# Nanobody replacements against a putative sulfurtransferase

The target is a putative rhodanese-related sulfurtransferase from Campylobacterales. Its binding site combines a helical surface with neighbouring loops.

Target sequence: MNKLINLYPNEVEKLIDKNIIMIDVRRESEFYSTGIIKNSIPLTFFDDFGNYDIENWMNEFQKYVKSKDQEFVLICAHANRTRSIGNFLIDQGYTNVSHLYGGIAYWLDEGKETLAYKKS

Starting nanobody: AVQLQASGGGFVQPGGSLRLSCAASGFTSSIYYMGWFRQAPGKEREFVSAISLRSGNTYYADSVKGRFTISRDNSKNTVYLQMNSLRAEDTATYYCAAAQFWDYEKLGKSYWGQGTQVTVSS

The predicted pose of the binder on its target:
């Protein structure tokens, strides 16, 4: 019954300073290319070849999202990866899964800001 | 190893029905989805339907929504595809698949059965 929630750029912008977990699932090269949304957490899901490690990704994800009903927002470039990952998380029992509609591309097209990515 | 056996294909007139079955063995805890693709001659293999083995949530290609129903018998590790209101364009080889990750046409680590032929002829 739970469905992936679409959040438009203006809705996500309102969440930036509200301690809502935002996970950017893009590759590191994409973080450098566009920057990242303020307070978002870079946590790459698919590498350059489309490979992934669900168990390791889930272990890292669960450090930030600690209960099945905790709200969080997924971010990728165009919302295609986040549709896939979001539906997977819903199928794993997460009940409050949102993603950025249109991804970073739409965010930027709407004139919203990103911050330069600094690897640490 | 995961093995998948698909069955239930055949010849049917337009408007008719068929039920495909896919029996799985050798499952691991990391397989979360089962479902179907199809491939007509000269075309790319296309997604038909999938079901989450944990949640029971179902997914359909737009071309089959309302006509096809995927279901599962967990006690037998078998999935079914009930195909109603069949059309000539549904003619294809249907392949059962099981996958760790499934998003419509995109699968992660996956296992595939032999195809079963569905022919809809008027």
């Amino acid at each position: 019954m739970n469905k992936l929630i679409n959040l438009y750029p203006n809705e996500v912008e309102k969440l930036i300073d509200k301690n809502i977990i935002m996970i950017d699932v893009r590759r590191e090269s994409e973080f450098y290319s566009t920057g990242i949304i303020k307070n978002s957490i870079p946590l790459t899901f698919f590498d350059d070849f489309g490979n992934y490690d669900i168990e390791n990704w889930m272990n890292e994800f669960q450090k930030y999202v600690k209960s099945k009903d905790q709200e969080f927002v997924l971010i990728c470039a165009h919302a295609n990866r986040t549709r896939s990952i979001g539906n997977f998380l819903i199928d794993q029992g997460y009940t409050n899964v949102s993603h950025l509609y249109g991804g970073i591309a739409y965010w930027l097209d709407e004139g919203k800001e990103t911050l330069a990515y600094k690897k640490s | 190893a995961v093995q998948l056996q698909a069955s239930g294909g055949g010849f049917v007139q337009p408007g008719g029905s068929l039920r495909l079955s896919c029996a799985a063995s050798g499952f691991t805890s990391s397989i979360y989805y089962m479902g179907w693709f199809r491939q007509a001659p000269g075309k790319e293999r296309e997604f038909v339907s999938a079901i989450s083995l944990r949640s029971g949530n179902t997914y359909y290609a737009d071309s089959v929504k309302g006509r096809f129903t995927i279901s599962r018998d967990n006690s037998k590790n078998t999935v079914y595809l009930q195909m109603n209101s069949l059309r000539a364009e549904d003619t294809a080889t249907y392949y059962c698949a099981a996958a760790q990750f499934w998003d419509y046409e995109k699968l992660g680590k996956s296992y595939w059965g032999q195809g079963t032929q569905v022919t809809v002829s008027s």

On the target, a helix spanning Asn80 to Gln92 presents Ser84, Asn87, Phe88 and Asp91, with Phe45, Tyr52 and Ile54 nearby. Numbering is sequential along each chain and follows no antibody scheme. All structures and binding outcomes here are computer predictions, with nothing measured. Each mutant is made from, and compared with, the current lead, initially the starting nanobody.

## Phe101→Thr

Binder Phe101, in CDR3, rests against target Phe46, Tyr52, Ile54, Ser84 and Phe88. With threonine there, computed binding goes down sharply. No reliable pose emerges, probably because a small polar side chain cannot fill this largely hydrophobic patch.

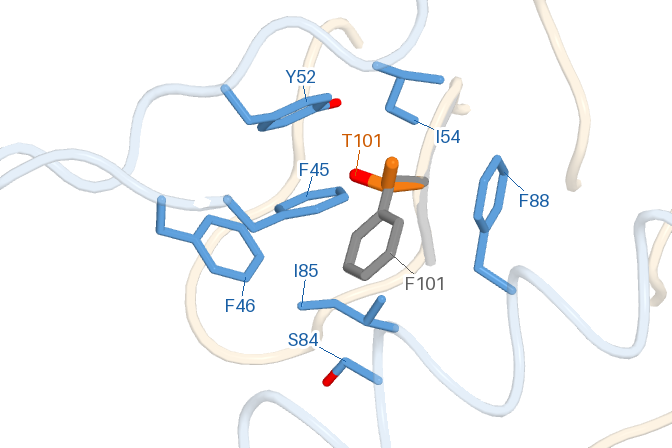
Phe101→Thr is overlaid on the earlier pose near target Tyr52 and Phe88, with the old side chain gray, the new one orange and target residues blue. The close-ups each come from a single predicted structure, whose polar contacts are dashed; the text goes by what most predictions agree on, which may be fewer bonds.

## Ser52→Arg

In CDR2, binder Ser52 lies against target Asp91. Computed binding goes far down with arginine, and the nanobody's placement becomes uncertain. Although arginine could pair with aspartate, there may be too little room for it.

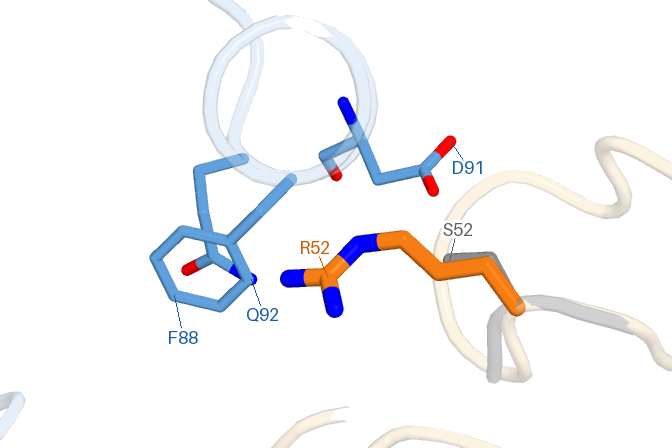
Ser52→Arg is overlaid on the earlier pose beside target Phe88, Asp91 and Gln92.

## Phe101→Ile

This replacement puts a branched aliphatic group where binder Phe101 meets target Phe46, Tyr52, Ile54, Ser84 and Phe88. Computed binding goes up, and the mutant becomes the current lead.

Ile101 gives up target Ile54 but adds Phe45, Ile85 and a backbone hydrogen bond to Tyr52. Binder Tyr59 now touches target Asn87, and binder Trp102 gains a backbone hydrogen bond to target Ser84. Meanwhile, binder Gln100 loses its hydrogen bond to target Tyr52, and binder Asp103 loses its salt bridge to target Arg83 and hydrogen bond to Ser84. Isoleucine may seat the loop well enough to outweigh these losses.

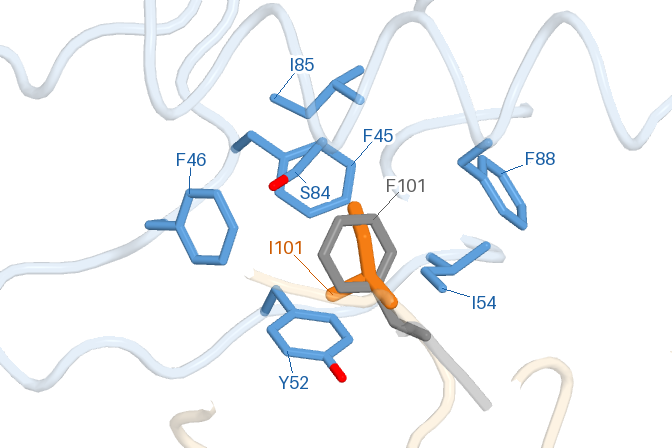
Phe101→Ile is shown among target Phe45, Tyr52, Ile85 and Phe88.

## Tyr59→Lys

Binder Tyr59, in CDR2, touches target Asn87 and hydrogen-bonds to Asp91. Lysine sends computed binding steeply down, leaving no dependable model of the complex. A flexible positive side chain apparently cannot stand in for the ring and its hydroxyl.

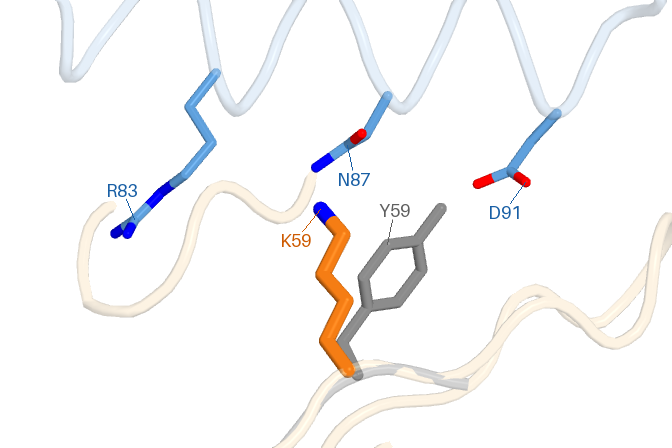
Tyr59→Lys is overlaid on the earlier pose near target Arg83, Asn87 and Asp91.

## Tyr32→Thr

The ring of binder Tyr32, in CDR1, leans on target Phe88. With threonine, computed binding goes up, so the current lead now carries both Thr32 and Ile101. Thr32 only grazes Phe88, and the contacts do not explain the gain. A smaller residue might ease crowding.

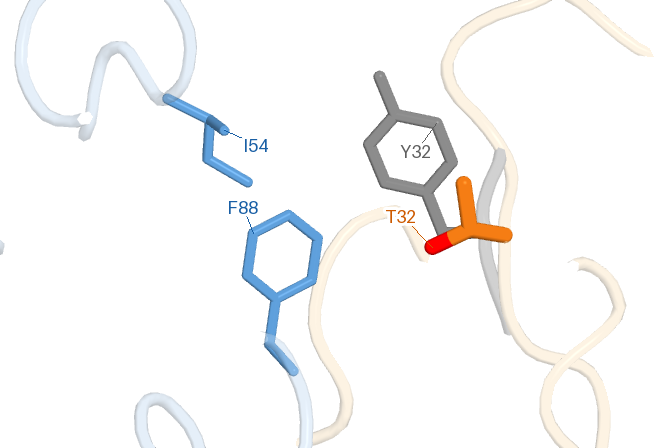
Tyr32→Thr is shown with target Ile54 and Phe88.

## Ser55→His

Binder Ser55, in CDR2, sits against target Asp91 and hydrogen-bonds to it. Computed binding goes down heavily for the histidine mutant, which has no convincing pose. The imidazole ring is probably too bulky to reproduce serine's close approach.

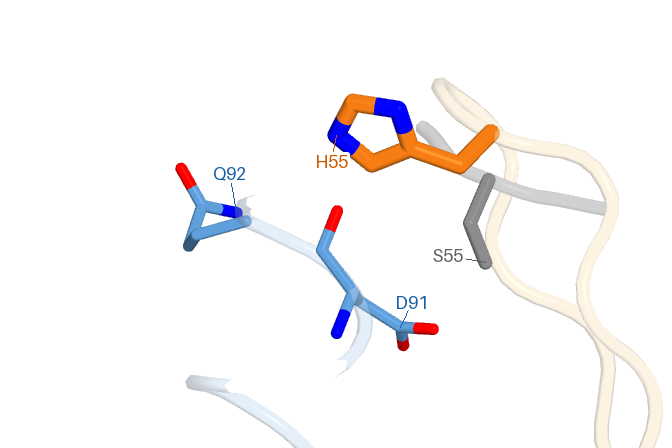
Ser55→His is shown beside target Asp91 and Gln92.

## Ile101→Leu

In the current lead, binder Ile101 contacts target Phe45, Tyr52, Ser84, Ile85 and Phe88. Its isomer leucine takes computed binding down.

Leu101 picks up target Phe46 and a backbone hydrogen bond to Tyr52 but loses Ile85. Binder Lys109 shifts its hydrogen bond from target Asn51 to the Tyr52 backbone. Since size and hydrophobicity are similar, the position of the branch likely matters.

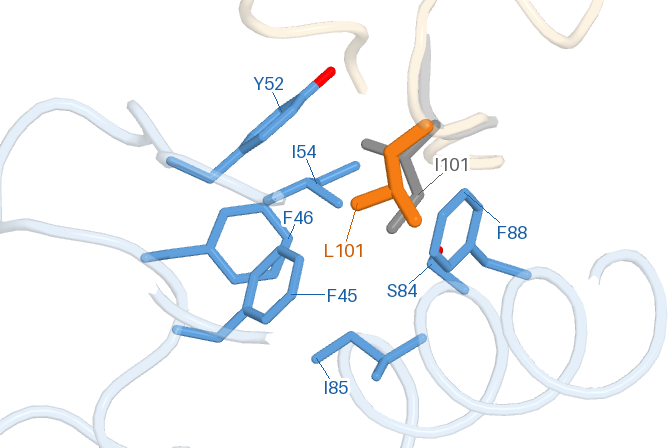
Ile101→Leu is shown among target Phe45, Phe46, Tyr52, Ile85 and Phe88.

## Tyr33→Trp

Binder Tyr33, in CDR1, lies across target Phe88 and Asp91 and hydrogen-bonds to the latter. When tryptophan takes its place, computed binding goes far down and no trustworthy pose remains. Aromatic character alone seems insufficient, as tryptophan is larger and lacks the hydroxyl.

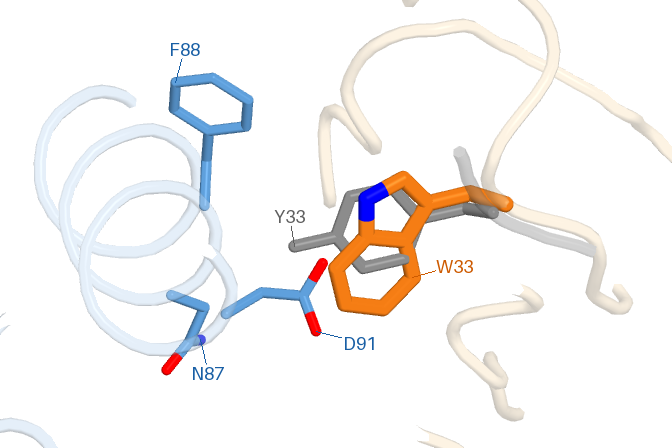
Tyr33→Trp is shown with target Asn87, Phe88 and Asp91.

## Tyr104→Leu

In CDR3, binder Tyr104 covers target Arg83, Ser84 and Asn87, with a hydrogen bond to Asn87. Computed binding goes down sharply with leucine. The mutant cannot be placed reliably, perhaps because an aliphatic side chain suits this polar stretch of helix poorly.

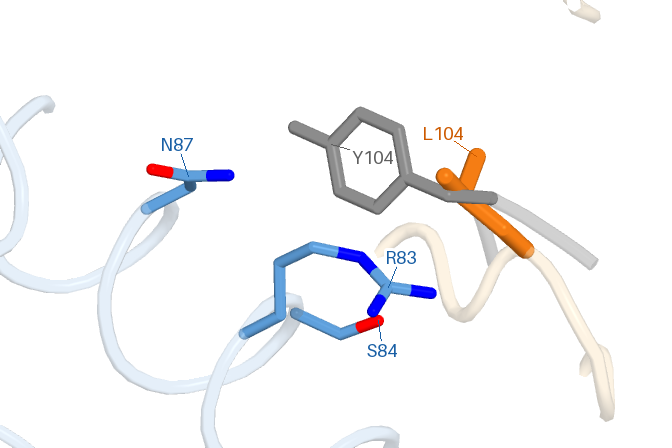
Tyr104→Leu is shown against target Arg83, Ser84 and Asn87.

## Ile101→Phe

This replacement restores the starting residue while keeping binder Thr32, removing the isoleucine that touches target Phe45, Tyr52, Ser84, Ile85 and Phe88. Computed binding goes down by a wide margin.

Phe101 keeps those partners and adds target Phe46 and Ile54. However, binder Trp102 loses its backbone hydrogen bond to target Ser84, binder Glu105 leaves target Asn80, and binder Lys109 loses its bond to target Asn51. The larger ring may gain local contact by displacing the rest of CDR3.

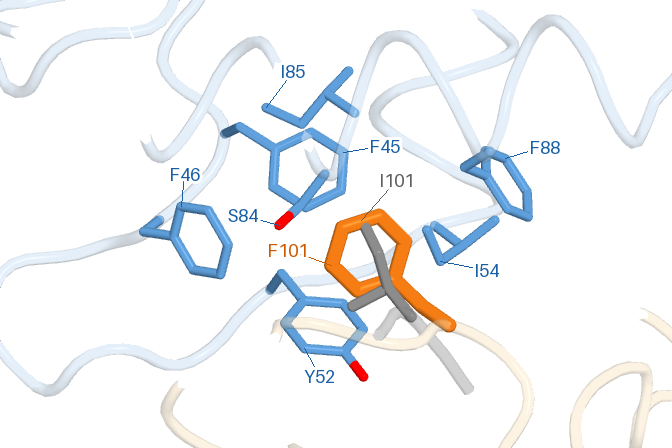
Ile101→Phe is shown among target Phe45, Phe46, Tyr52, Ile54 and Phe88.

## Tyr33→Lys

Lysine replaces binder Tyr33, which touches target Phe88 and hydrogen-bonds to Asp91. Computed binding goes steeply down, and the arrangement of the complex is uncertain. As with tryptophan, the likely loss is a ring that fits against Phe88 while holding a hydroxyl at Asp91.

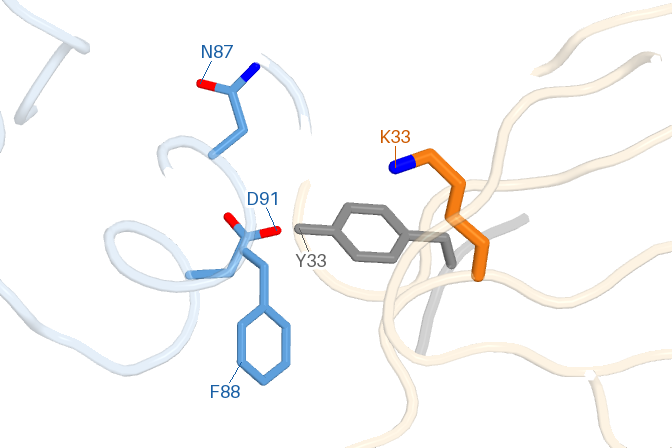
Tyr33→Lys is shown near target Asn87, Phe88 and Asp91.

## Tyr59→Asn

Binder Tyr59 now rests on target Asn87 and Asp91, still hydrogen-bonding to Asp91. Asparagine drives computed binding far down, with no credible pose. Its amide can donate hydrogen bonds but probably lacks tyrosine's reach.

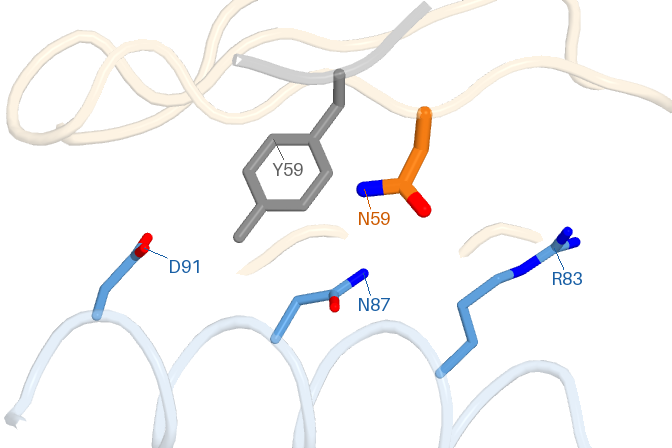
Tyr59→Asn is shown with target Arg83, Asn87 and Asp91.

## Gln100→His

Binder Gln100, in CDR3, lies along target Tyr52 and Ile54. For the histidine mutant, computed binding goes down greatly. His100 retains only Ile54, and binder Lys109 loses its hydrogen bond to target Asn51. A rigid ring may follow this surface less well than flexible glutamine.

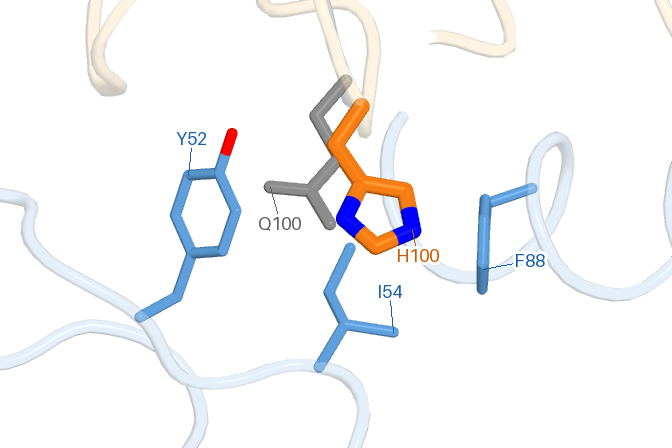
Gln100→His is shown beside target Tyr52, Ile54 and Phe88.

## Tyr104→Lys

Here lysine takes the place of binder Tyr104, which contacts target Arg83, Ser84 and Asn87. Computed binding goes down heavily, and the pose is unresolved. Losing the ring probably hurts, and a positive charge near Arg83 may add repulsion.

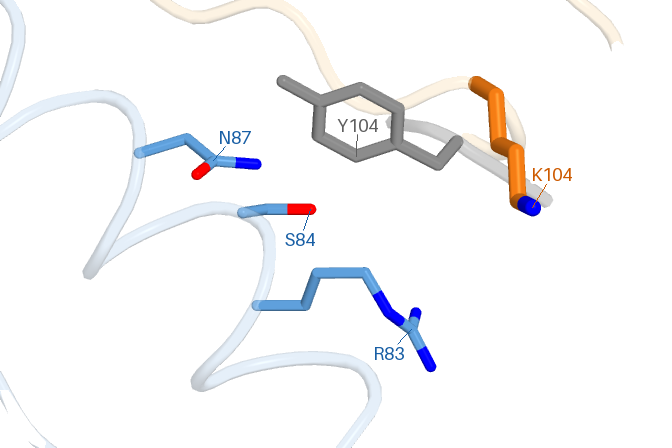
Tyr104→Lys is shown near target Arg83, Ser84 and Asn87.

## Tyr59→Gly

Glycine removes the side chain through which binder Tyr59 meets target Asn87 and Asp91. Computed binding goes far down, without a reliable pose. Together with the lysine and asparagine mutants, this suggests that tyrosine's flat surface and well-placed hydroxyl are hard to replace.

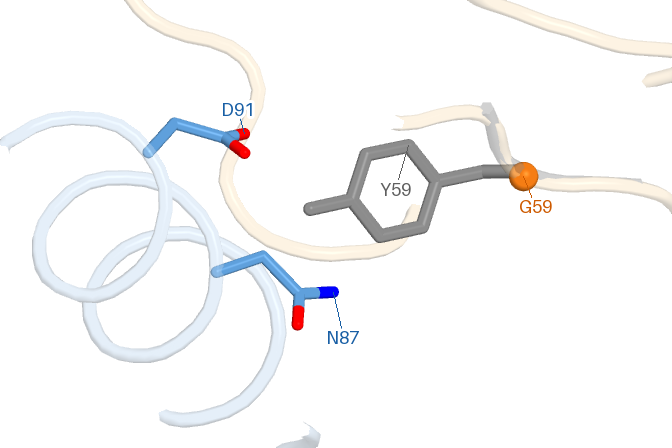
Tyr59→Gly is overlaid on the earlier pose beside target Asn87 and Asp91.

## Tyr104→Glu

This mutant puts a negative charge where binder Tyr104 meets target Arg83, Ser84 and Asn87. Computed binding goes down sharply, and no dependable complex is predicted. With leucine and both charges faring poorly, the position seems to rely on tyrosine's combination of broad contact and hydrogen bonding.

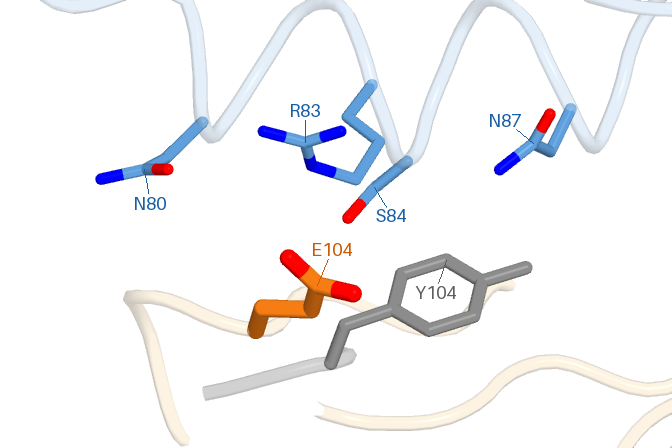
Tyr104→Glu is shown with target Asn80, Arg83, Ser84 and Asn87.

## Ser52→Met

Binder Ser52, adjoining target Asp91, becomes a longer, uncharged methionine. Computed binding goes steeply down and the placement is unreliable. Arginine does the same, so excess size is the likeliest shared cause.

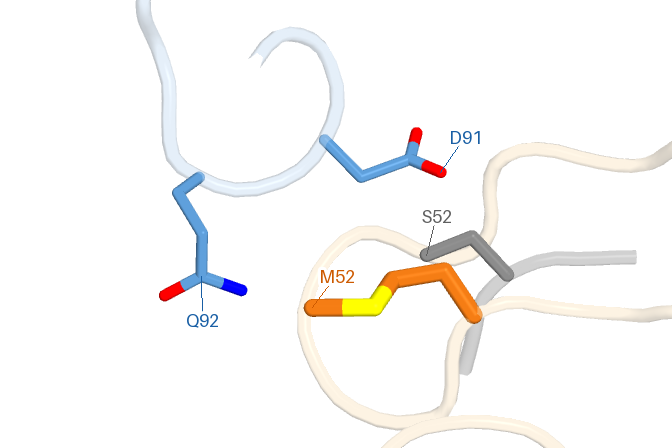
Ser52→Met is shown beside target Asp91 and Gln92.

## Asp103→Ser

In the current lead, binder Asp103 of CDR3 only brushes target Ser84. Computed binding is essentially unchanged with serine, and the replacement is not carried forward. Ser103 makes similarly faint contact, suggesting that this side chain contributes little. Binder Lys109 loses its hydrogen bond to target Asn51, so that loss alone is unlikely to explain the declines in other mutants.

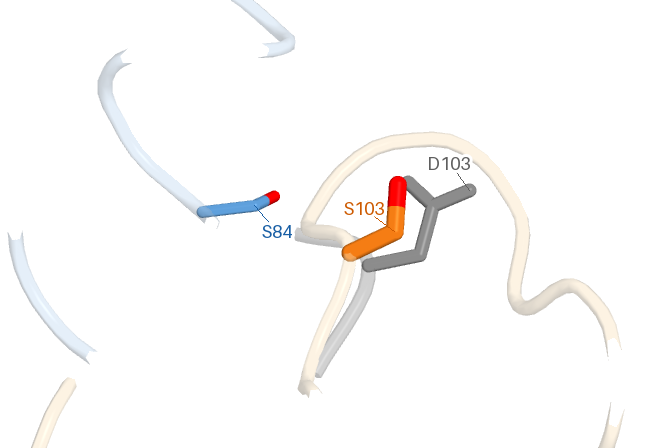
Asp103→Ser is shown with target Ser84.

## The final design and what the target wants

The best design carries Tyr32→Thr and Phe101→Ile, and its computed binding is far above that of the starting nanobody, with a confidently predicted interface.

Final sequence: AVQLQASGGGFVQPGGSLRLSCAASGFTSSITYMGWFRQAPGKEREFVSAISLRSGNTYYADSVKGRFTISRDNSKNTVYLQMNSLRAEDTATYYCAAAQIWDYEKLGKSYWGQGTQVTVSS

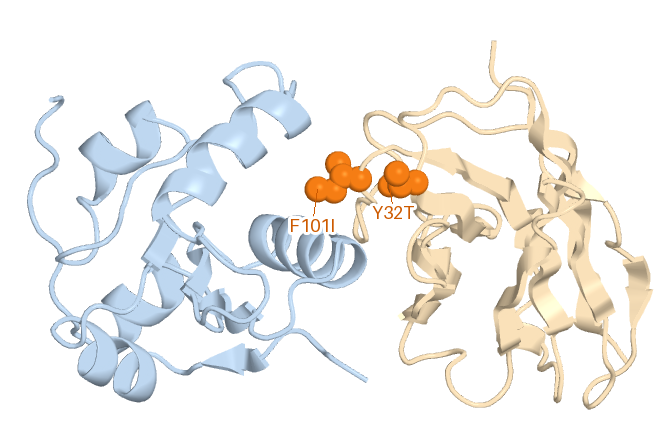
The whole final complex shows the target in pale blue and the binder in pale orange, with the side chains from Tyr32→Thr and Phe101→Ile as orange spheres.

The predictions favor a compact hydrophobic side chain at binder position 101, facing target Phe45, Tyr52, Ile85 and Phe88. Isoleucine does better there than leucine, phenylalanine or threonine. Nearby on the binder, they favor glutamine over histidine at 100 and threonine over tyrosine at 32, while 103 accepts aspartate or serine.

Along the helix, they favor neutral hydrogen-bond donors around target Asp91, supplied by binder Tyr33, Ser55, Tyr59 and the untested Asn57, with a small serine at 52. Binder Tyr104 covers the stretch from target Arg83 to Asn87. The changes they disfavor are added bulk at binder 52 or 55 and the loss of tyrosine at 33, 59 or 104, even for a charge that looks complementary to the target.